The target is a hydrolase with this sequence: MNKKTAVIGTLLSATGLVISIPTSAEAATSTQQKAYNFAYAQYQQGDKYAWGATGFRYYDCSGLVWRSFEQAGKNWKRYNAHDQRRYQTNDITASQRKVGDLIFFKRKGSSTYTHVGIYAGSGYMINAVNGNTYKGVRKGKVVDGYWNKYYNADYRRVK

The starting nanobody, numbered sequentially along its chain, is: QVQLVESGGGVVQPGRSLRLSCAASGSISSINTMGWYRQAPGKQRELVASIIIRYGITNYADSVKGRFTISRDNSKNTMYLQMNSLKPEDTAVYYCYADAIYGYNNSGGTIDMYWGQGTQVTVSS

Folding the sequences together gives this model.
């Protein structure tokens, strides 16, 4: 039952002990955490999908990522998902992923990346989707779900 | 490429109205979003209002909701910002803005951003 202890240990630091000993990832990636926090807030307020959109309650997939990091202080060019991946990120392995890393998707058998989300931890991501069942800024599973069945995922870190 | 030209700025008293115009020319068929940003002295540029052309969706910053209205005349490729009930805190240089999408499809593409030169709006008694 050490999972409870690990979670409790994290919560025990609500007095500031864990904050005073910030995880290396959070300290080294404060831009990444801020970008995630922005994307999560858009999910909480029920923001919607629109092709080409980068804000004001509407996003496409790469637009959400772009605005999230821009709000975190990054000055970067607005690309769609394919070019965002290739020009603005470094490769990482799935095991190296942290909150605020990016997940790019291409259909199995394709060479073209057509979707991107922001990793939320615990196998979840925040992404702007235009699907039949779900539309808008969503929080959903990456592994063992729709994306895993039909797409190949590529984990990346913003430069 | 896209060129944007703003007009309609000026000096007005609090409570009055102004209408800004932004004429777009050049490669305008690629424009996906148009909008207005403003920048007050010593402050960061902030998004005021936008319109997503494909969908006709308009959006506003909370500070201007109910007072400002963005609209577009498709036949003239001109965007407007009607600014009612102006306040001293609305004083800023207002910039017309556009996103143009080139080659955007399933495989990717480039999104270019274009800015006008700015038009001054001053609200003071």
């Amino acid at each position: 039952m050490n999972k409870k202890t690990a979670v409790i240990g994290t919560l025990l630091s609500a007095t500031g002990l864990v904050i005073s000993i910030p995880t290396s990832a959070e300290a080294a990636t404060s831009t990444q955490q801020k970008a995630y926090n922005f994307a999560y807030a858009q999910y909480q307020q029920g923001d919607k999908y629109a092709w080409g959109a980068t804000g004001f309650r509407y996003y496409d997939c790469s637009g959400l990522v772009w605005r999230s990091f821009e709000q975190a202080g990054k000055n970067w060019k607005r690309y769609n998902a394919h070019d965002q991946r290739r020009y603005q990120t470094n490769d990482i392995t799935a095991s190296q992923r942290k909150v605020g890393d990016l997940i790019f998707f291409k259909r199995k058998g394709s060479s073209t990346y057509t979707h991107v989300g922001i990793y939320a931890g615990s196998g979840y991501m925040i992404n702007a989707v235009n699907g039949n069942t779900y539309k808008g800024v969503r929080k959903g599973k990456v592994v063992d779900g729709y994306w895993n069945k039909y797409y190949n995922a590529d984990y990346r870190r913003v430069k | 490429q896209v060129q944007l030209v703003e007009s309609g700025g000026g000096v007005v008293q609090p409570g009055r109205s102004l209408r800004l115009s932004c004429a777009a020319s050049g490669s305008i068929s690629s424009i996906n979003t148009m909008g207005w940003y403003r920048q007050a002295p010593g402050k960061q540029r902030e998004l005021v209002a936008s319109i997503i052309i494909r969908y006709g969706i308009t959006n506003y910053a909370d500070s201007v909701k109910g007072r400002f209205t963005i609209s577009r005349d498709n036949s003239k490729n001109t965007m407007y910002l009607q600014m009612n009930s102006l306040k001293p805190e609305d004083t800023a240089v207002y910039y017309c803005y556009a996103d143009a999408i080139y080659g955007y499809n399933n495989s990717g593409g480039t999104i270019d951003m274009y800015w006008g030169q700015g038009t001054q709006v001053t609200v003071s008694s």

All structures here are predicted, and the binding outcomes are computed from them rather than measured.

Relative to the starting design, the first mutant, N32L with N105P and S107R, makes the predicted interaction weaker. Originally, Ser107 in the binder's CDR3 loop rests against target Thr112, Asn105 grazes target Asn80, and Asn32 in CDR1 skims the target loop from Trp51 to Ala53. The mutant has no reliable placement on the target, so no single substitution can be blamed. The starting nanobody remains the working design.

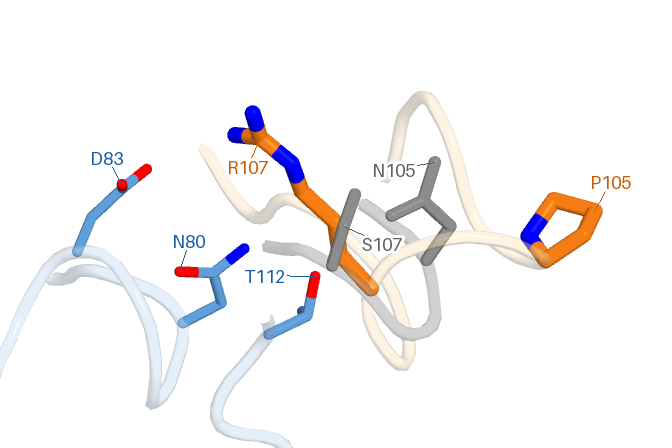
S107R and N105P near target Asn80, Asp83 and Thr112, with old side chains in gray, new ones in orange and target residues in blue. Here and below, any dashes link polar atoms that lie close in one sampled model; some don't hold up in repeat predictions, and the text doesn't count them.

Applying N32L, N105P and N106D to the working design yields what is predicted to be a looser binder. The third substitution puts a negative charge where binder Asn106 lightly meets target Thr112 and Thr114. All the replaced residues make only marginal contact, and the new binding geometry is uncertain, so the contacts do not explain the loss.

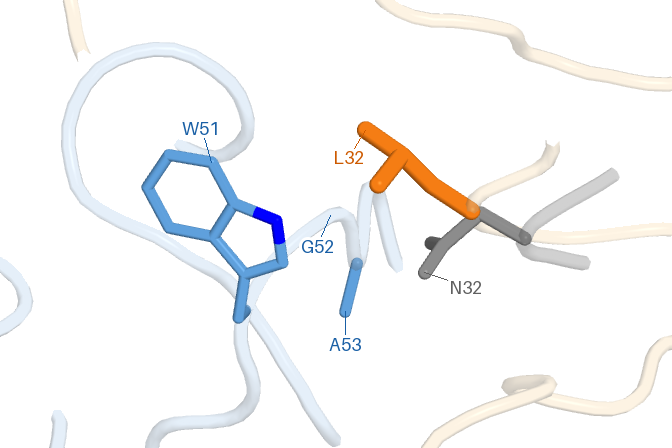
N32L beside target Trp51, Gly52 and Ala53.

Next come Y55F, N105P and D112E, and modelled binding drops. Binder Tyr55, in CDR2, lies against target Ala50, while Asp112 in CDR3 just reaches target Lys77. Removing a hydroxyl and lengthening an acid are mild changes, whereas proline restricts the backbone, but without a dependable complex their effects cannot be separated.

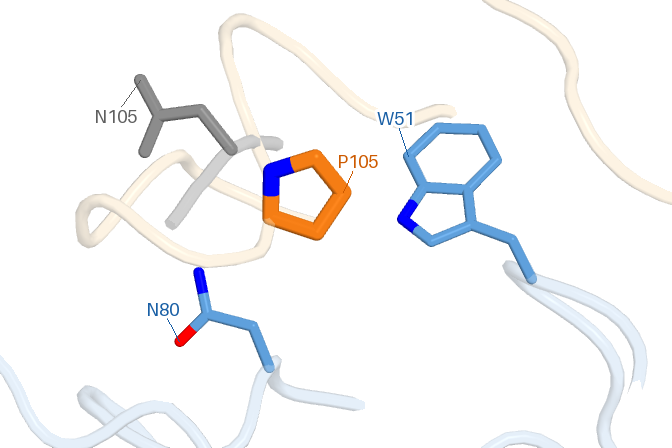
N105P with target Trp51 and Asn80.

In terms of predicted binding, Y104R with N105A and G109L is a step backward. In CDR3, Tyr104 sits against target Trp51 and Asn80 and hydrogen bonds to target Asp60, while Gly109 brushes target Tyr79, Asn80 and Asp83. The mutant finds no convincing fit. Losing the ring or crowding the glycine's space could each contribute.

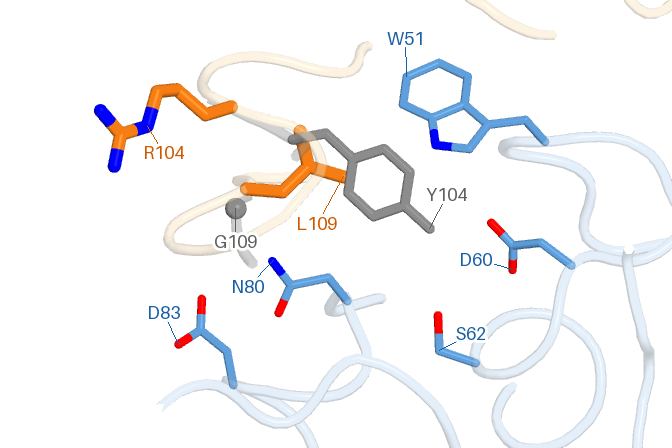
Y104R and G109L among target Trp51, Asp60, Ser62, Asn80 and Asp83.

It would seem that R54S, I57V and G108Y leave predicted affinity lower. The first two shorten CDR2 side chains that lean on target Trp51 and Tyr58, respectively. The third adds a large ring where the backbone of binder Gly108 hydrogen bonds to target Asn80. Any of these might matter, as the resulting complex is too uncertain to read.

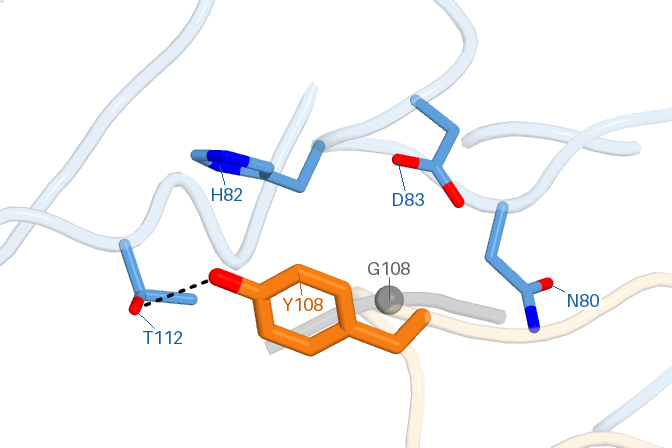
G108Y near target Asn80, His82, Asp83 and Thr112.

With Y104H alone, the modelled interaction is undermined, and no clear binding mode remains. Histidine is aromatic, but shorter and more polar than tyrosine. It may be unable to cover target Trp51 and Asn80 while also reaching target Asp60, which suggests that the working design relies on its Tyr104.

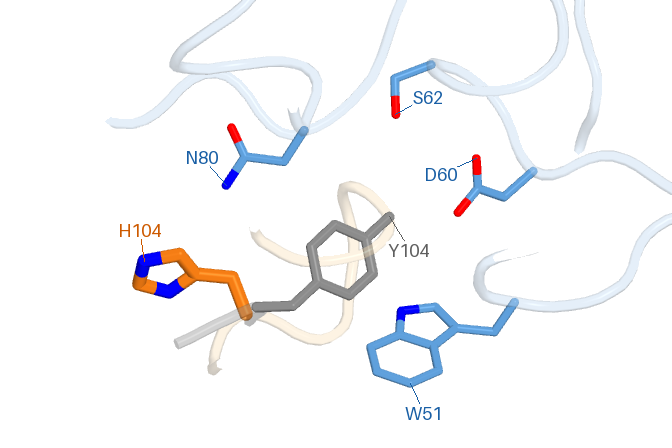
Y104H with target Trp51, Asp60, Ser62 and Asn80.

Compared with the working design, Y55R plus S107I makes the computed interaction weaker. Arginine brings a charge to the position facing the small, nonpolar target Ala50, and isoleucine adds branched bulk beside target Thr112. Either could be a poor match, though no trustworthy structure emerges to show which.

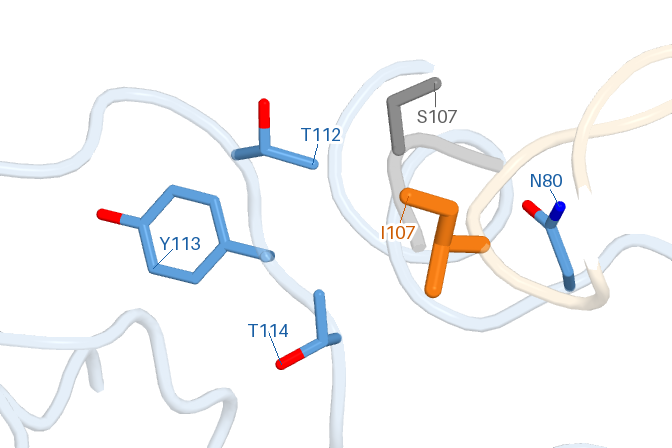
S107I laid onto the earlier design's pose, near target Asn80, Thr112, Tyr113 and Thr114.

I28V and N105P, applied together, yield a looser binder in the prediction. Ile28 in CDR1 has no consistent contact with the target, and binder Asn105 only grazes it, yet the mutant cannot be placed reliably. The contacts offer no explanation, although altered loop shape is a possibility.

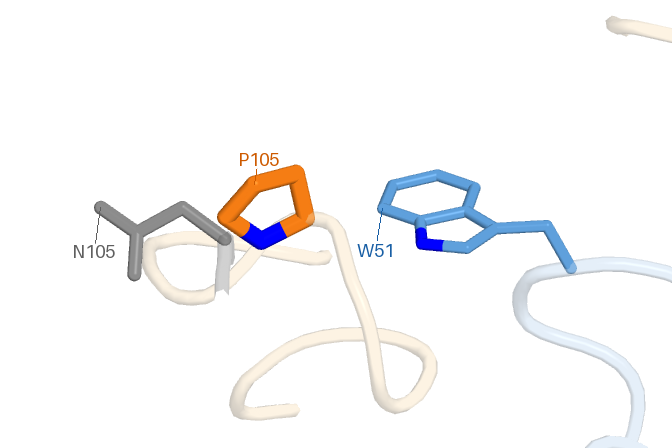
N105P beside target Trp51.

The next mutant carries R54I, N59Q and G108T, and modelled binding holds about steady. Binder Ile54 lies against target Trp51 as arginine did, so that contact does not seem to need a charge. In CDR2, the longer Gln59 extends hydrogen bonding from the backbone of target Phe56 to the whole stretch from Gly55 to Tyr58. Binder Thr108 gives up the bond to target Asn80 and rests on target Thr112.

Elsewhere, binder Tyr104 loses its packing against target Trp51, while binder Asn106 settles against that ring and hydrogen bonds to it and to target Asp60. Gains and losses appear to cancel, and these substitutions are not kept.

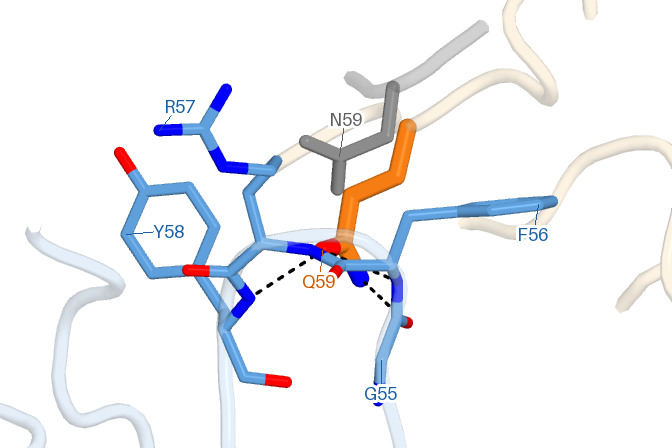
N59Q along target Gly55, Phe56, Arg57 and Tyr58.

For predicted binding, N59L with Y104K and N106W is a step back. Leucine cannot make the side-chain hydrogen bond that binder Asn59 offers the backbone of target Phe56, lysine removes the ring lying against target Trp51, and tryptophan adds bulk to CDR3. With no credible complex, the cost of each is unknown.

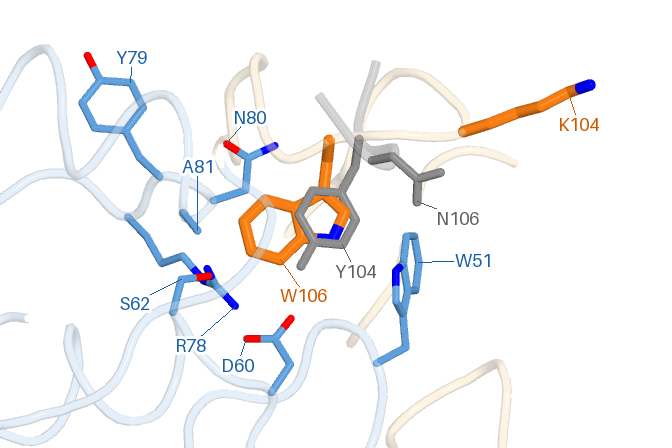
N106W and Y104K laid onto the earlier design's pose, with target residues including Trp51, Asp60, Arg78 and Asn80.

On its own, N106W appears to leave computed affinity lower. Binder Asn106 makes only glancing contact with target Thr112 and Thr114. A larger residue might have filled that gap, but the mutant has no well-defined docking position, so the loop may not accommodate so big a ring.

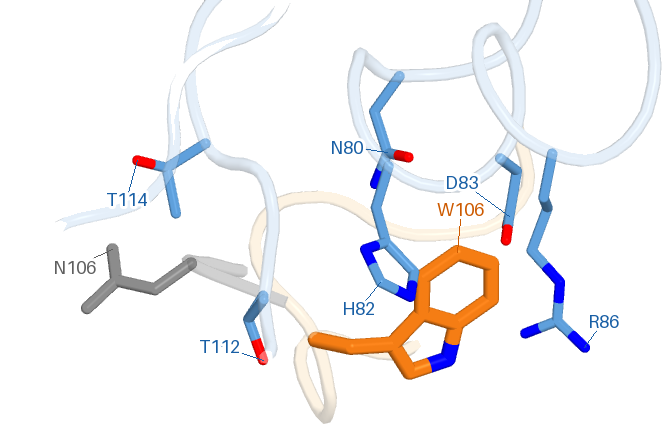
N106W laid onto the earlier design's pose, near target Asn80, His82, Asp83, Arg86, Thr112 and Thr114.

T110I undermines the predicted interaction. Thr110 in CDR3 scarcely reaches target Lys77, and isoleucine trades its hydroxyl for extra hydrocarbon. That may suit a charged neighbor less well, but the faint old contact and uncertain new structure leave the cause open.

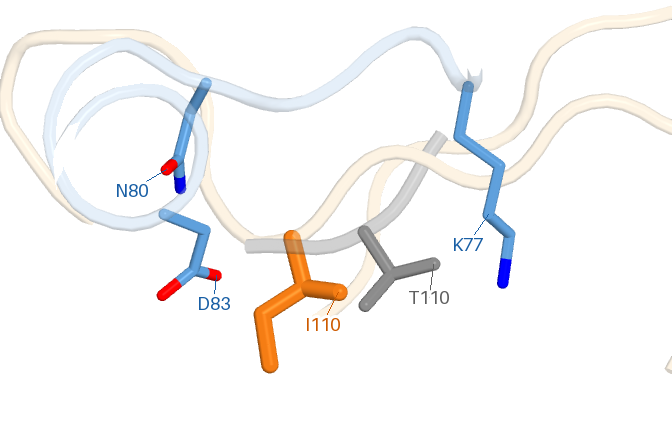
T110I near target Lys77, Asn80 and Asp83.

Relative to the working design, N32L with Y55L and D99I makes the predicted interaction far stronger. Binder Leu32 now sits firmly against target Trp51 and Gly52, and Ile99 in CDR3 against target Thr54, where the polar originals hardly made contact. Binder Leu55 eases away from target Ala50, but binder Ile52 now covers that residue, and framework Leu47 picks up target Gly55.

Nonpolar side chains plausibly suit this target loop because they can be buried without the cost of stripping water from an amide or a charge. The credit belongs to the set, and this mutant becomes the working design.

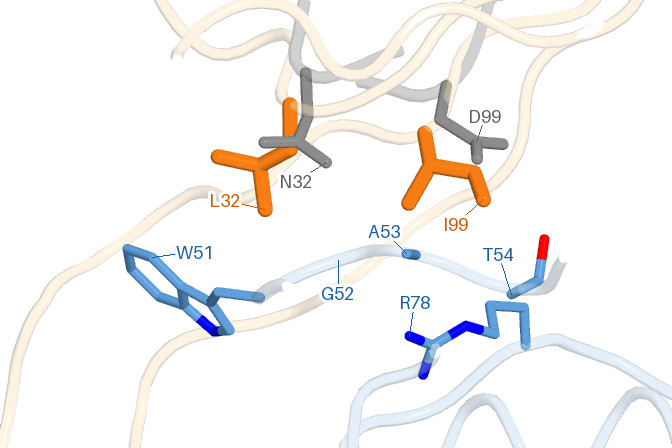
N32L and D99I with target Trp51, Gly52, Ala53, Thr54 and Arg78.

N59F, applied to this new working design, yields a far looser binder by prediction. At this stage, binder Asn59 nestles against target Phe56 and Arg57. With phenylalanine the nanobody no longer docks convincingly, perhaps because a rigid ring fits poorly where a small polar group lay close to the target loop.

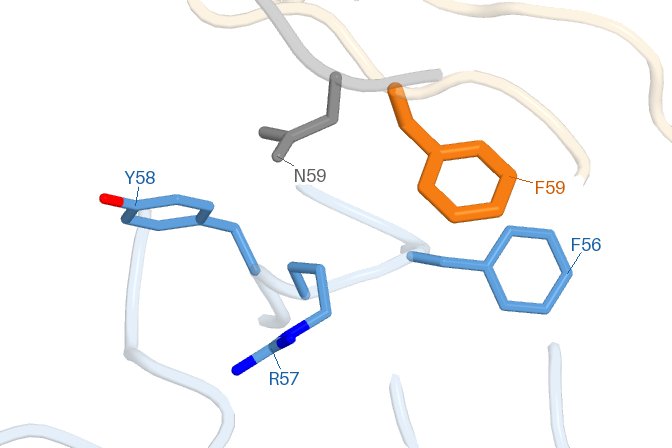
N59F beside target Phe56, Arg57 and Tyr58.

Next is I101G, and modelled binding rises. Ile101 in CDR3 was lying against target Trp51. Glycine hardly reaches it, but binder Ile111 now meets that ring instead. Removing a side chain may give the loop the room or flexibility to settle better, and the substitution joins the working design.

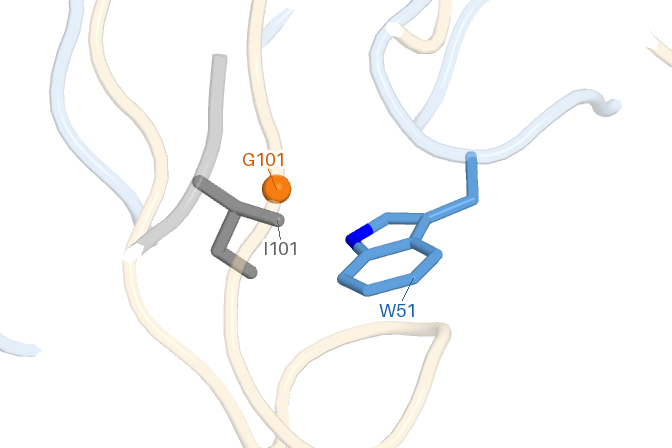
I101G with target Trp51.

In terms of computed binding, S50W with S107Y is a large step backward. In CDR2, Trp50 retains a hydrogen bond to the backbone of target Gly55 and adds packing against target Ala53, Gly55, Phe56 and Tyr58. However, binder Ser107 had been resting on target Thr114 and bonding to its backbone, whereas Tyr107 only skims the area. Binder Ile99 also loses its hold on target Thr54. The added contacts apparently do not repay what the bulky pair disrupts.

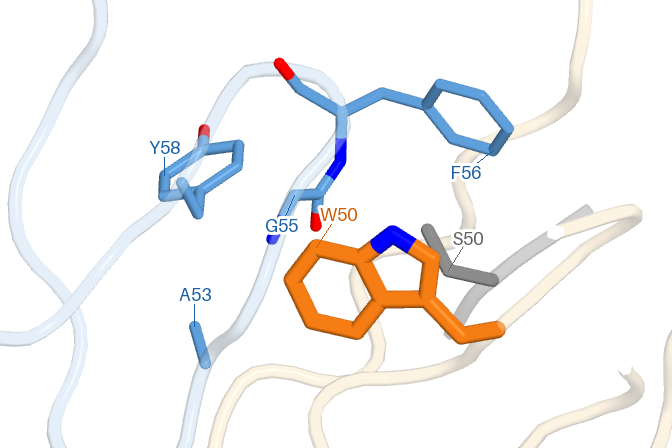
S50W among target Ala53, Gly55, Phe56 and Tyr58.

It would seem that Y104N and N105P leave predicted affinity higher. By now binder Tyr104 only brushes target Trp51, so little is given up when Asn104 makes no lasting contact. Binder Pro105 lies against that same ring, as asparagine did, and may help hold the loop in shape.

Both are carried forward, though neither is tested alone. Earlier mutants that replaced Tyr104 or introduced Pro105 all fared worse, which suggests that these choices depend on how the rest of the loop sits.

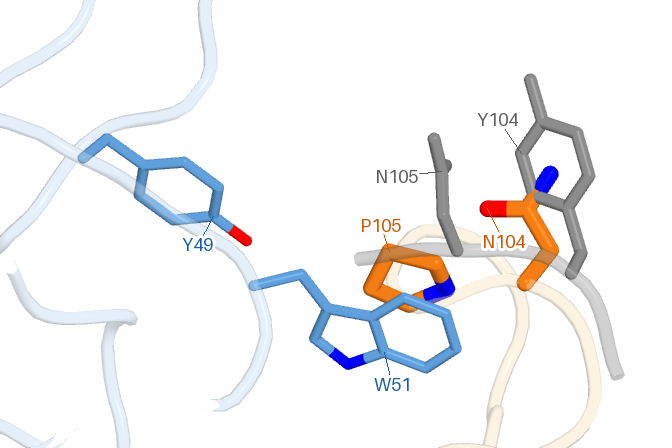
N105P and Y104N near target Tyr49 and Trp51, with the old binder laid onto the new pose.

With P105L, the modelled interaction is undermined. Leucine keeps the contact with target Trp51 and adds target Tyr49, so contacts alone do not account for the decline. Proline's constrained backbone may be worth more here than extra surface, and it stays.

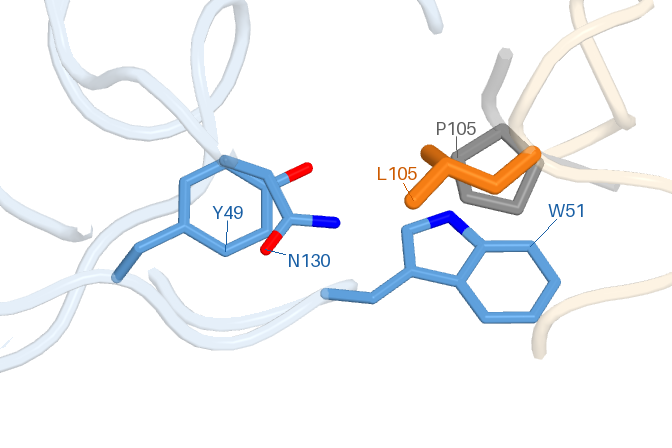
P105L near target Tyr49, Trp51 and Asn130.

The best design carries N32L, Y55L, D99I, I101G, Y104N and N105P. It has a confidently modelled interface and is predicted to bind far better than the starting nanobody.

Its sequence is: QVQLVESGGGVVQPGRSLRLSCAASGSISSILTMGWYRQAPGKQRELVASIIIRLGITNYADSVKGRFTISRDNSKNTMYLQMNSLKPEDTAVYYCYAIAGYGNPNSGGTIDMYWGQGTQVTVSS

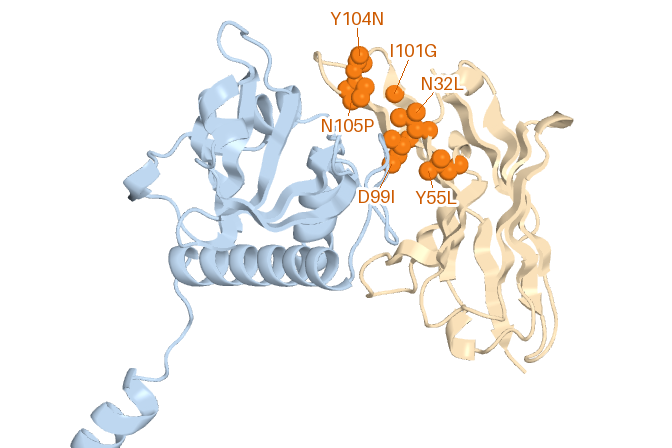
The whole final complex, with the target in pale blue, the binder in pale orange and side chains that differ from the start as orange spheres.

The predictions favor nonpolar cover for the target loop around Trp51, supplied by binder Leu32, Ile99, Pro105 and Ile111, with glycine at binder position 101. Binder Leu47, Ile52 and Ile57 extend that cover over target Phe56 and Tyr58, and binder Met113 lies against target Trp66 and Arg78. Polar contacts complete the interface: binder Ser50 bonds to the backbone of target Gly55, the backbone of binder Gly109 bonds to target Asn80, and framework Tyr37, Gln44 and Arg45 engage target Glu70, the last through a salt bridge.

They also favor keeping an amide at binder position 59 and, in the final loop, proline over leucine at 105. The main thing to avoid is added aromatic bulk, which fares worse at binder position 59, at 106, and at 50 and 107 together, even when it creates new contacts.